Side chains at the interface of a minibinder and a Nocardia YbaB/EbfC protein

A phenylalanine projects from a helix of the target, a YbaB/EbfC family nucleoid-associated protein from Nocardia, into the face of a small beta sheet. A glutamate follows it in the helix, and leucines line a neighbouring loop and strand. The sheet belongs to an 88-residue minibinder, whose mutants we compare with the parent, meaning the best design so far. Nothing here is measured in an experiment: the structures and the effects on binding are all computed predictions.

The target sequence: MSTAMDALEALVWQQLHTVRDLSEQITAIRVREASADGAVIAEVDGNGTLQDLTLSEAILTMSTNEFESAVVTTARRAAHLAIARRGALVTTYLHALTHSESSLDVPADRQGPADQRPTAVMPDQDRKWL

The starting binder: MDLSFLKRYGFNIARMRVGKGELDSERFKRLKEMFPEFAEKVEEDLEEEDDDYESLIIIYEIGDNIYRAFDVRSKNGRPVEIRSEILQ

Predicted starting complex, target first:
């Protein structure tokens, strides 16, 4: 197995680990939000799906309309935050993937079997990309 | 199971207000078809109470065809009791 093939295999395994880590982070997203008085607590997953709703005896101090509004508002807020967190994770992953691919450009093709043509390398005097 | 008539927002909560006068409603009949034992308890309790009693039913899915249900009972627009159970 060539040295270039070993490097490719390592890159592939690195990318698989990165994808697995992202998937685990998305699956682990849980957002808990509470109403102002703590009477309603909603827990939502990364898809915005309600996972748990906790109602305390404090709801007996409010009207039914206030209670229903507290449930809807609290669950909606939790869902918006959870979906935003998932979006931020995906964006971070895409940025990391893009930078990783750029840093792994391999100059080995300039070592072709019949020709040692030079590969253009950016001069040290122009370092704005450092 | 089609719960789309119960979902109102970007999460899986279904809700319904049921007083004695709504026991013949189409929404309550659908609830009774889906969860007959739960709906019968709600119905029996409301039939035993004054007309100013109401149940706020909240249902959400916690697993594949597994649900958590709340019956928040109120009198004159104020909650007086919370009941919950798991439905399948």
């Amino acid at each position: 197995m060539s040295t270039a093939m070993d490097a490719l295999e390592a890159l592939v395994w690195q990318q698989l680990h990165t994808v697995r880590d992202l998937s685990e982070q998305i699956t682990a997203i849980r957002v808990r939000e509470a109403s102002a008085d703590g009477a309603v607590i909603a827990e939502v997953d990364g898809n915005g799906t309600l996972q748990d709703l906790t109602l305390s005896e404090a709801i007996l101090t409010m009207s039914t309309n206030e209670f229903e509004s507290a449930v809807v508002t609290t669950a909606r807020r939790a869902a918006h935050l959870a979906i935003a967190r998932r979006g931020a994770l995906v964006t971070t992953y895409l940025h990391a993937l893009t930078h990783s691919e750029s840093s792994l450009d391999v100059p080995a093709d300039r070592q072709g079997p019949a020709d040692q043509r030079p590969t253009a390398v950016m001069p040290d005097q122009d370092r704005k990309w450092l | 199971m089609d719960l789309s008539f119960l979902k109102r927002y970007g999460f899986n909560i279904a809700r319904m207000r049921v007083g004695k006068g709504e026991l013949d409603s189409e929404r309550f009949k659908r609830l009774k078809e889906m969860f007959p034992e739960f709906a019968e308890k709600v119905e029996e309790d409301l039939e035993e109470e004054d007309d100013d009693y109401e149940s706020l039913i909240i249902i959400y899915e916690i697993g594949d065809n597994i649900y958590r249900a709340f019956d928040v009972r109120s009198k004159n627009g104020r909650p007086v009791e919370i009941r919950s159970e798991i439905l399948q």

In the binder's first strand, R15 lies against the target's E68 and forms a salt bridge with it. What happens when R15I takes the charge away? The mutant is predicted to bind much more tightly, and it becomes the parent. The isoleucine still rests on E68, while binder P79 loses touch with target L60. A compact hydrophobic side chain probably gains more against this helix than an exposed ion pair, which must compete with water.

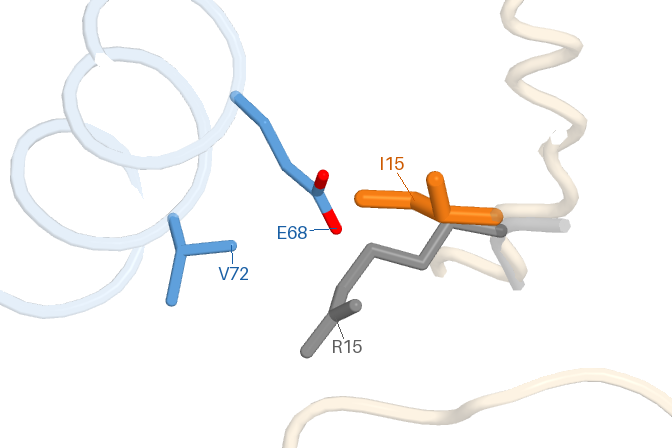
R15I beside target E68 and V72, with the old side chain gray, the new one orange and target residues blue. Only one of the repeated predictions is pictured each time, with dashes for its possible hydrogen bonds; only those that persist from model to model count as bonds in the text.

G77, in a binder loop, uses its backbone to hydrogen-bond with target T64. How does the loop take G77T? Predicted binding is far weaker, so glycine stays. The mutant cannot be placed reliably on the target, but a branched side chain may obstruct the close approach of the two backbones.

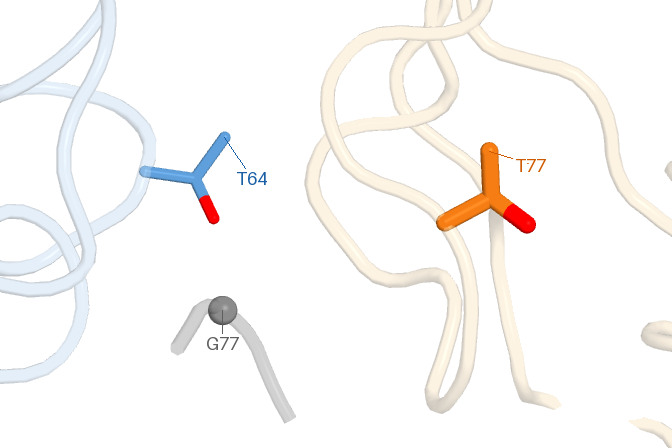
G77T laid onto the parent's pose, with target T64.

Back in the first strand, binder I13 presses against target L50. What would you expect of I13R? This mutant is predicted to bind much more weakly and is set aside. No dependable arrangement of the complex emerges. Presumably a charged group is a poor partner for the leucine's hydrocarbon surface.

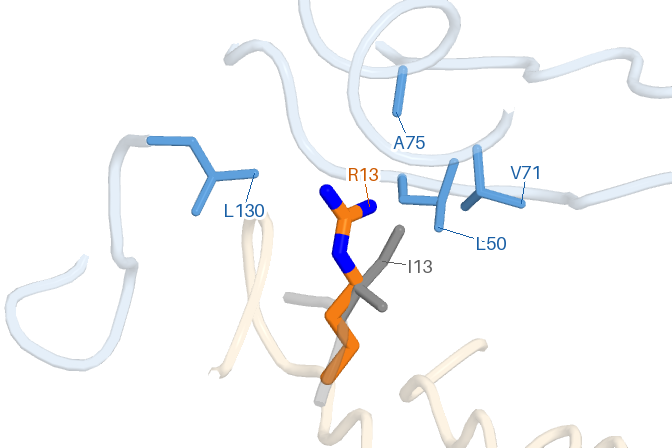
I13R with target L50, V71, A75 and L130.

I82, on the binder's fourth strand, touches target L55 and I59. Does shortening it by a carbon, with I82V, matter? The mutant is predicted to bind about as tightly as the parent, which we keep. Valine reaches I59 but no longer L55, suggesting that this particular contact adds little.

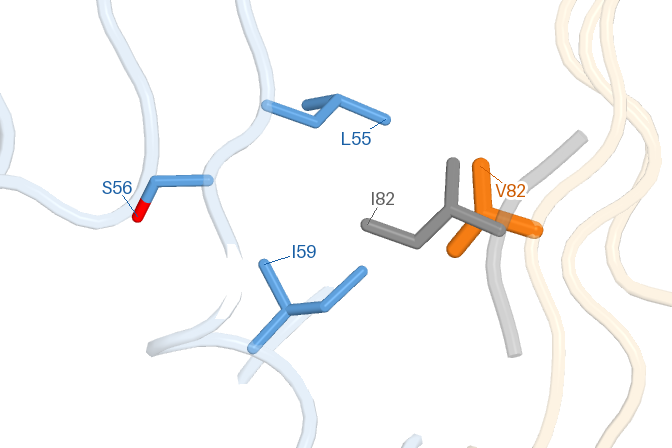
I82V with target L55, S56 and I59.

On the same strand, binder R78 only grazes the target from T61 to T64. What does an aromatic ring do here, in R78Y? Predicted binding hardly moves, and the parent stands. The tyrosine settles against target M62 and S63, and binder V72 picks up target I59. Those added contacts do not explain the level result.

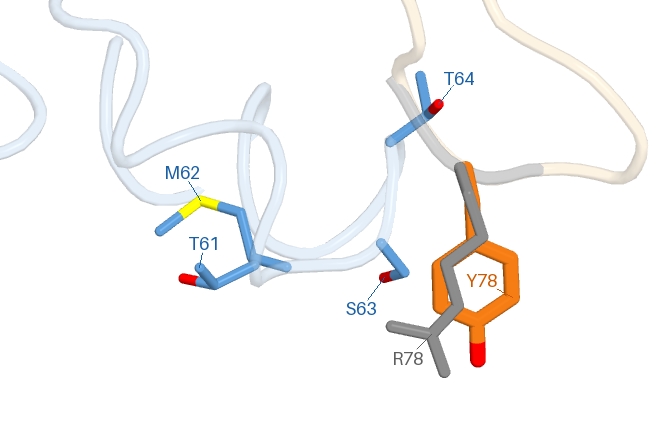
R78Y alongside target T61, M62, S63 and T64.

R17, in the binder's first strand, hydrogen-bonds to target N65 and pairs its charge with E68. Where does R17L leave us? With a mutant predicted to bind far more weakly, so arginine remains. Its position on the target is uncertain, but leucine can make neither polar interaction, which is the likely cost. Arginines that share a partner evidently need not share a role.

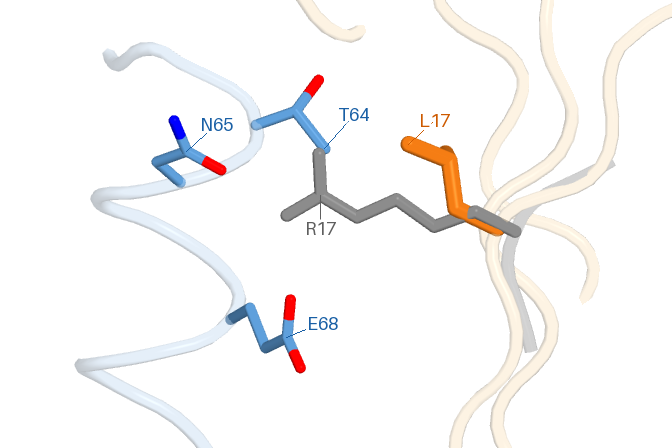
R17L with target T64, N65 and E68.

The binder's loop residue Y9 leans on target V72. What if Y9G removes the side chain altogether? Binding is predicted to be much the same, and the mutation is not carried forward. The glycine just brushes target R76, while binder F11 gains a contact with target A79. The tyrosine ring seems dispensable.

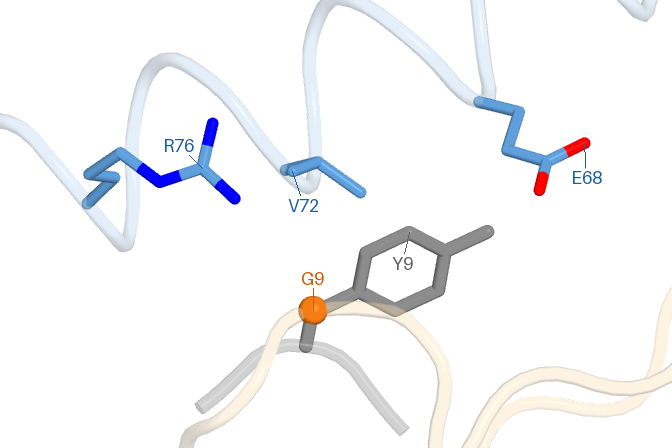
Y9G with target E68, V72 and R76.

P79, in the binder's fourth strand, sits against target I59, S63 and T64. How does P79E fare? It is predicted to bind much more weakly, and we retain proline. The mutant has no trustworthy bound structure. Glutamate may cost the backbone its rigidity while bringing a charge next to the target's nonpolar I59.

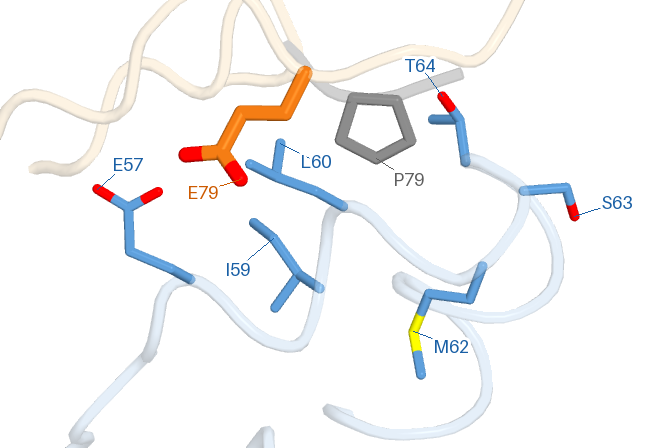
P79E superimposed on the parent's pose, with target E57, I59, L60, M62, S63 and T64.

Return to binder I15, resting on target E68. Does it matter where the side chain branches, as I15L asks? The prediction is essentially unchanged, so isoleucine stays. Leucine lies against E68 too, which suggests that hydrophobic character counts for more here than exact shape.

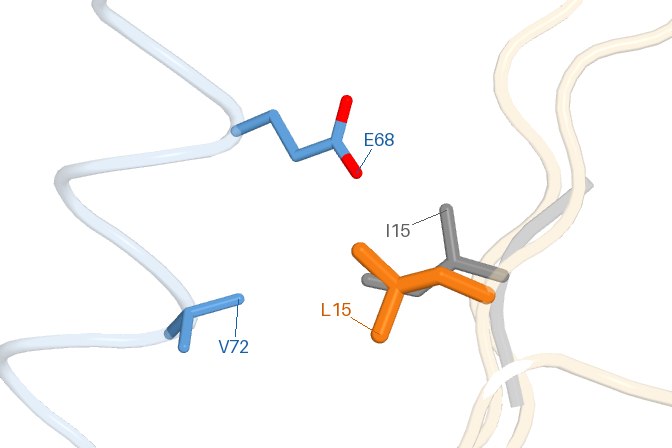
I15L beside target E68 and V72.

From the binder's second strand, Y60 contacts target L50, D52 and L53 and hydrogen-bonds to the backbone of L53. With that aspartate nearby, what does Y60R do? Far weaker binding is predicted, and tyrosine is kept. The mutant's placement is too uncertain to read contacts from. Any attraction to D52 probably fails to repay the loss of a flat ring and a well-positioned hydroxyl.

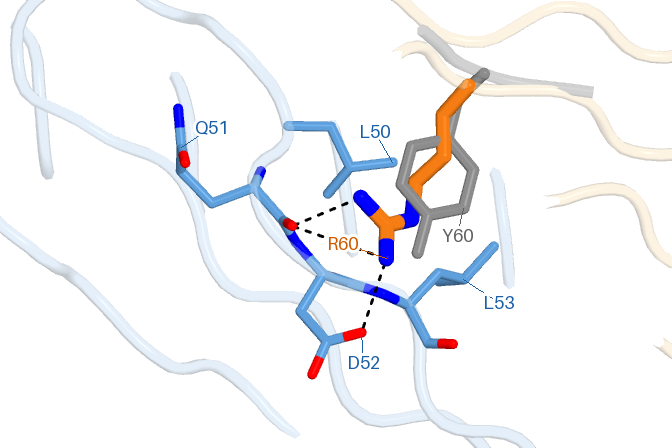
Y60R with target L50, Q51, D52 and L53.

N12, in a binder loop, nestles against target T49 and L50 and hydrogen-bonds to the L50 backbone. What comes of the larger side chain in N12Y? The mutant is expected to bind much more weakly, leaving the parent in place. It finds no convincing seat on the target. Tyrosine can form hydrogen bonds, but it is likely too long to reproduce this one.

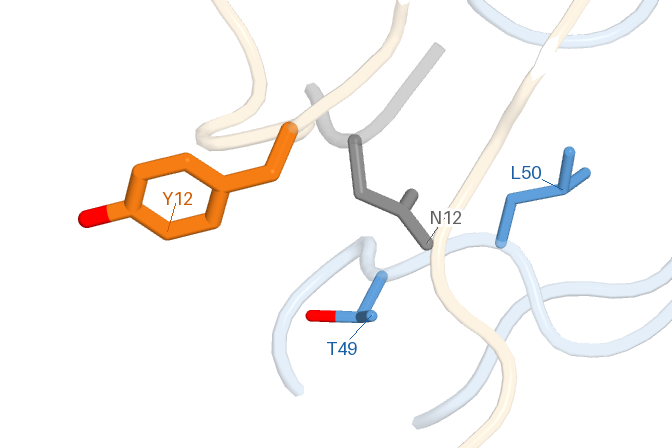
N12Y laid onto the parent's pose, with target T49 and L50.

Binder I15 meets the acidic E68 of the target with an uncharged side chain. Suppose I15K supplies the opposite charge: which way does the prediction go? Toward much weaker binding, so isoleucine holds its place. Lysine does form a salt bridge with E68, as arginine did. Both trail isoleucine and leucine, perhaps because stripping water from a charge here costs more than the pairing returns.

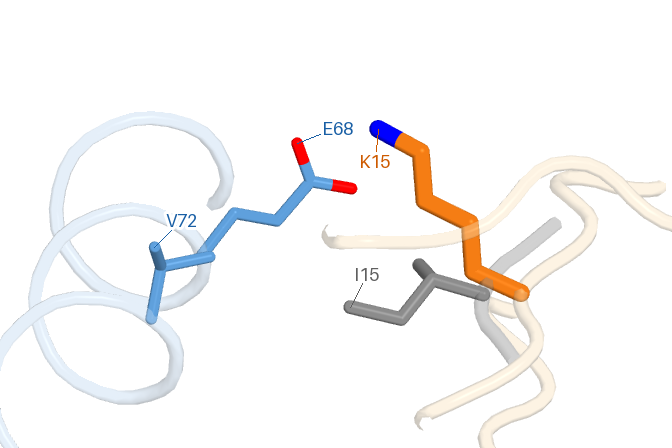
I15K beside target E68 and V72.

And what of a positive charge in place of binder Y9, the loop residue touching target V72? Y9R is predicted to bind about as well as the parent and is not adopted. The arginine comes close to the like charge of target R76, and binder I82 loses its contact with target L55. Since glycine is tolerated too, this position probably contributes little.

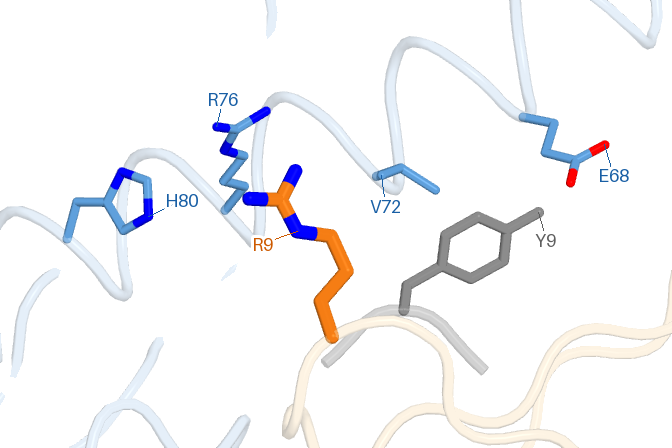
Y9R with target E68, V72, R76 and H80.

Binder I13 still lies against target L50. Can that surface tell isomers apart in I13L? The mutant is predicted to bind more tightly and takes over as parent, carrying R15I with it. Leucine touches the same L50, so the contacts alone do not account for the gain. Its shape may simply fit better at a spot that, judging by arginine, prefers hydrocarbon.

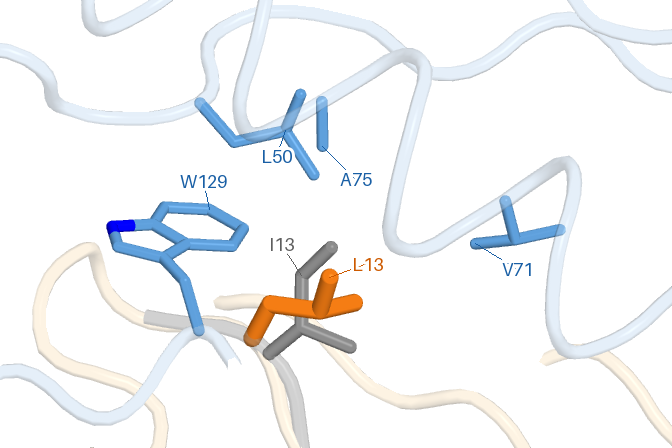
I13L with target L50, V71, A75 and W129.

In this new parent, binder I82 again spans target L55 and I59. How does I82V behave in the changed background? It makes no appreciable difference to predicted binding, and isoleucine remains. Valine once more keeps I59 and gives up L55, while binder R78 gains a hydrogen bond to the backbone of target T61. Either aliphatic side chain appears adequate.

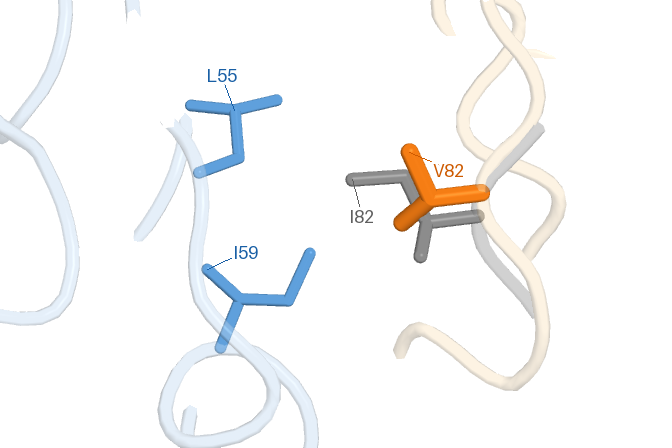
I82V with target L55 and I59.

E61, on the binder's second strand, makes only glancing contact with target L50. What follows from reversing its charge with E61R? The mutant is predicted to bind neither noticeably more tightly nor more weakly, so we keep the parent. Arginine likewise only skims L50. Neighbours in a strand point opposite ways, so with binder Y60 facing the target, this side chain probably faces away.

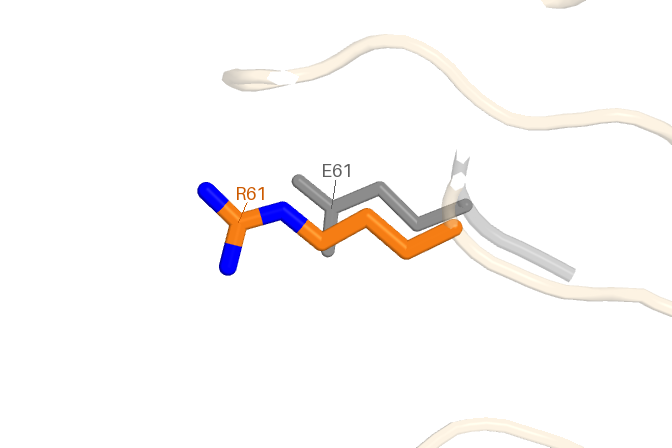
E61R, with no target residue near enough to be drawn.

G10, in a binder loop, has no consistent contact with the target. What does it get from the ring added by G10Y? Predicted binding stays about level, and glycine is retained. The tyrosine finds no lasting partner either, which may be why, although binder F11 gains contacts with target A75 and R76.

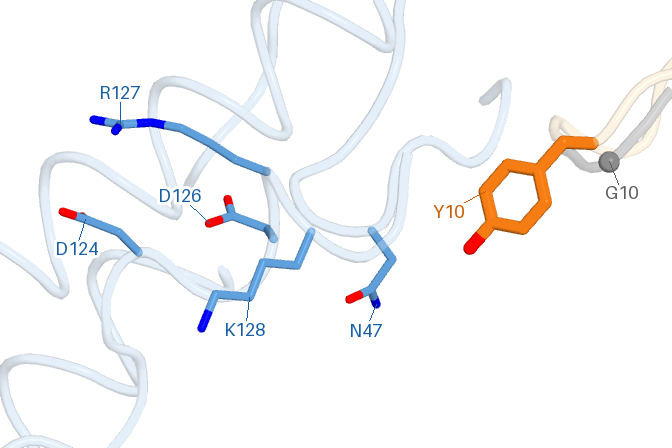
G10Y with target N47, D124, D126, R127 and K128.

The best design of the series therefore carries R15I and I13L. It is predicted to bind much more tightly than the starting binder, and its interface is modelled with confidence.

Its sequence: MDLSFLKRYGFNLAIMRVGKGELDSERFKRLKEMFPEFAEKVEEDLEEEDDDYESLIIIYEIGDNIYRAFDVRSKNGRPVEIRSEILQ

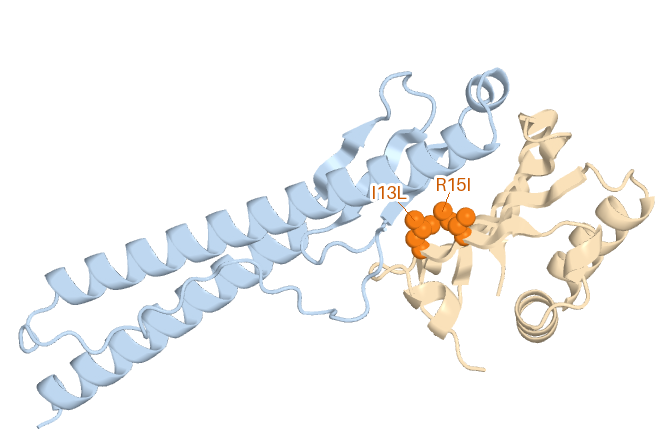
The whole final complex, with the target pale blue, the binder pale orange and the side chains that differ from the start shown as orange spheres.

So what does this target want from a binder? The predictions favor a largely hydrophobic sheet face. Binder L56, I58 and V72 gather around target F67, and binder F70 covers target L53 and L55, though no mutant tests those binder positions. At binder position 13, leucine is the preferred partner for target L50. Isoleucine or leucine serves at 15, against target E68, and isoleucine or valine at 82, against target I59.

Around that face, the predictions favor keeping particular polar groups and backbone shapes: binder N12 and Y60 for hydrogen bonds to the target's backbone, binder R17 for target N65 and E68, and binder G77 and P79 beside target T64. Binder positions 9, 10, 61 and 78 are indifferent to the mutations tried. What the predictions advise against is a positive charge at binder position 13, 15 or 60, glutamate at 79, added bulk at 12 or 77, and trading the arginine at 17 for a hydrophobic side chain.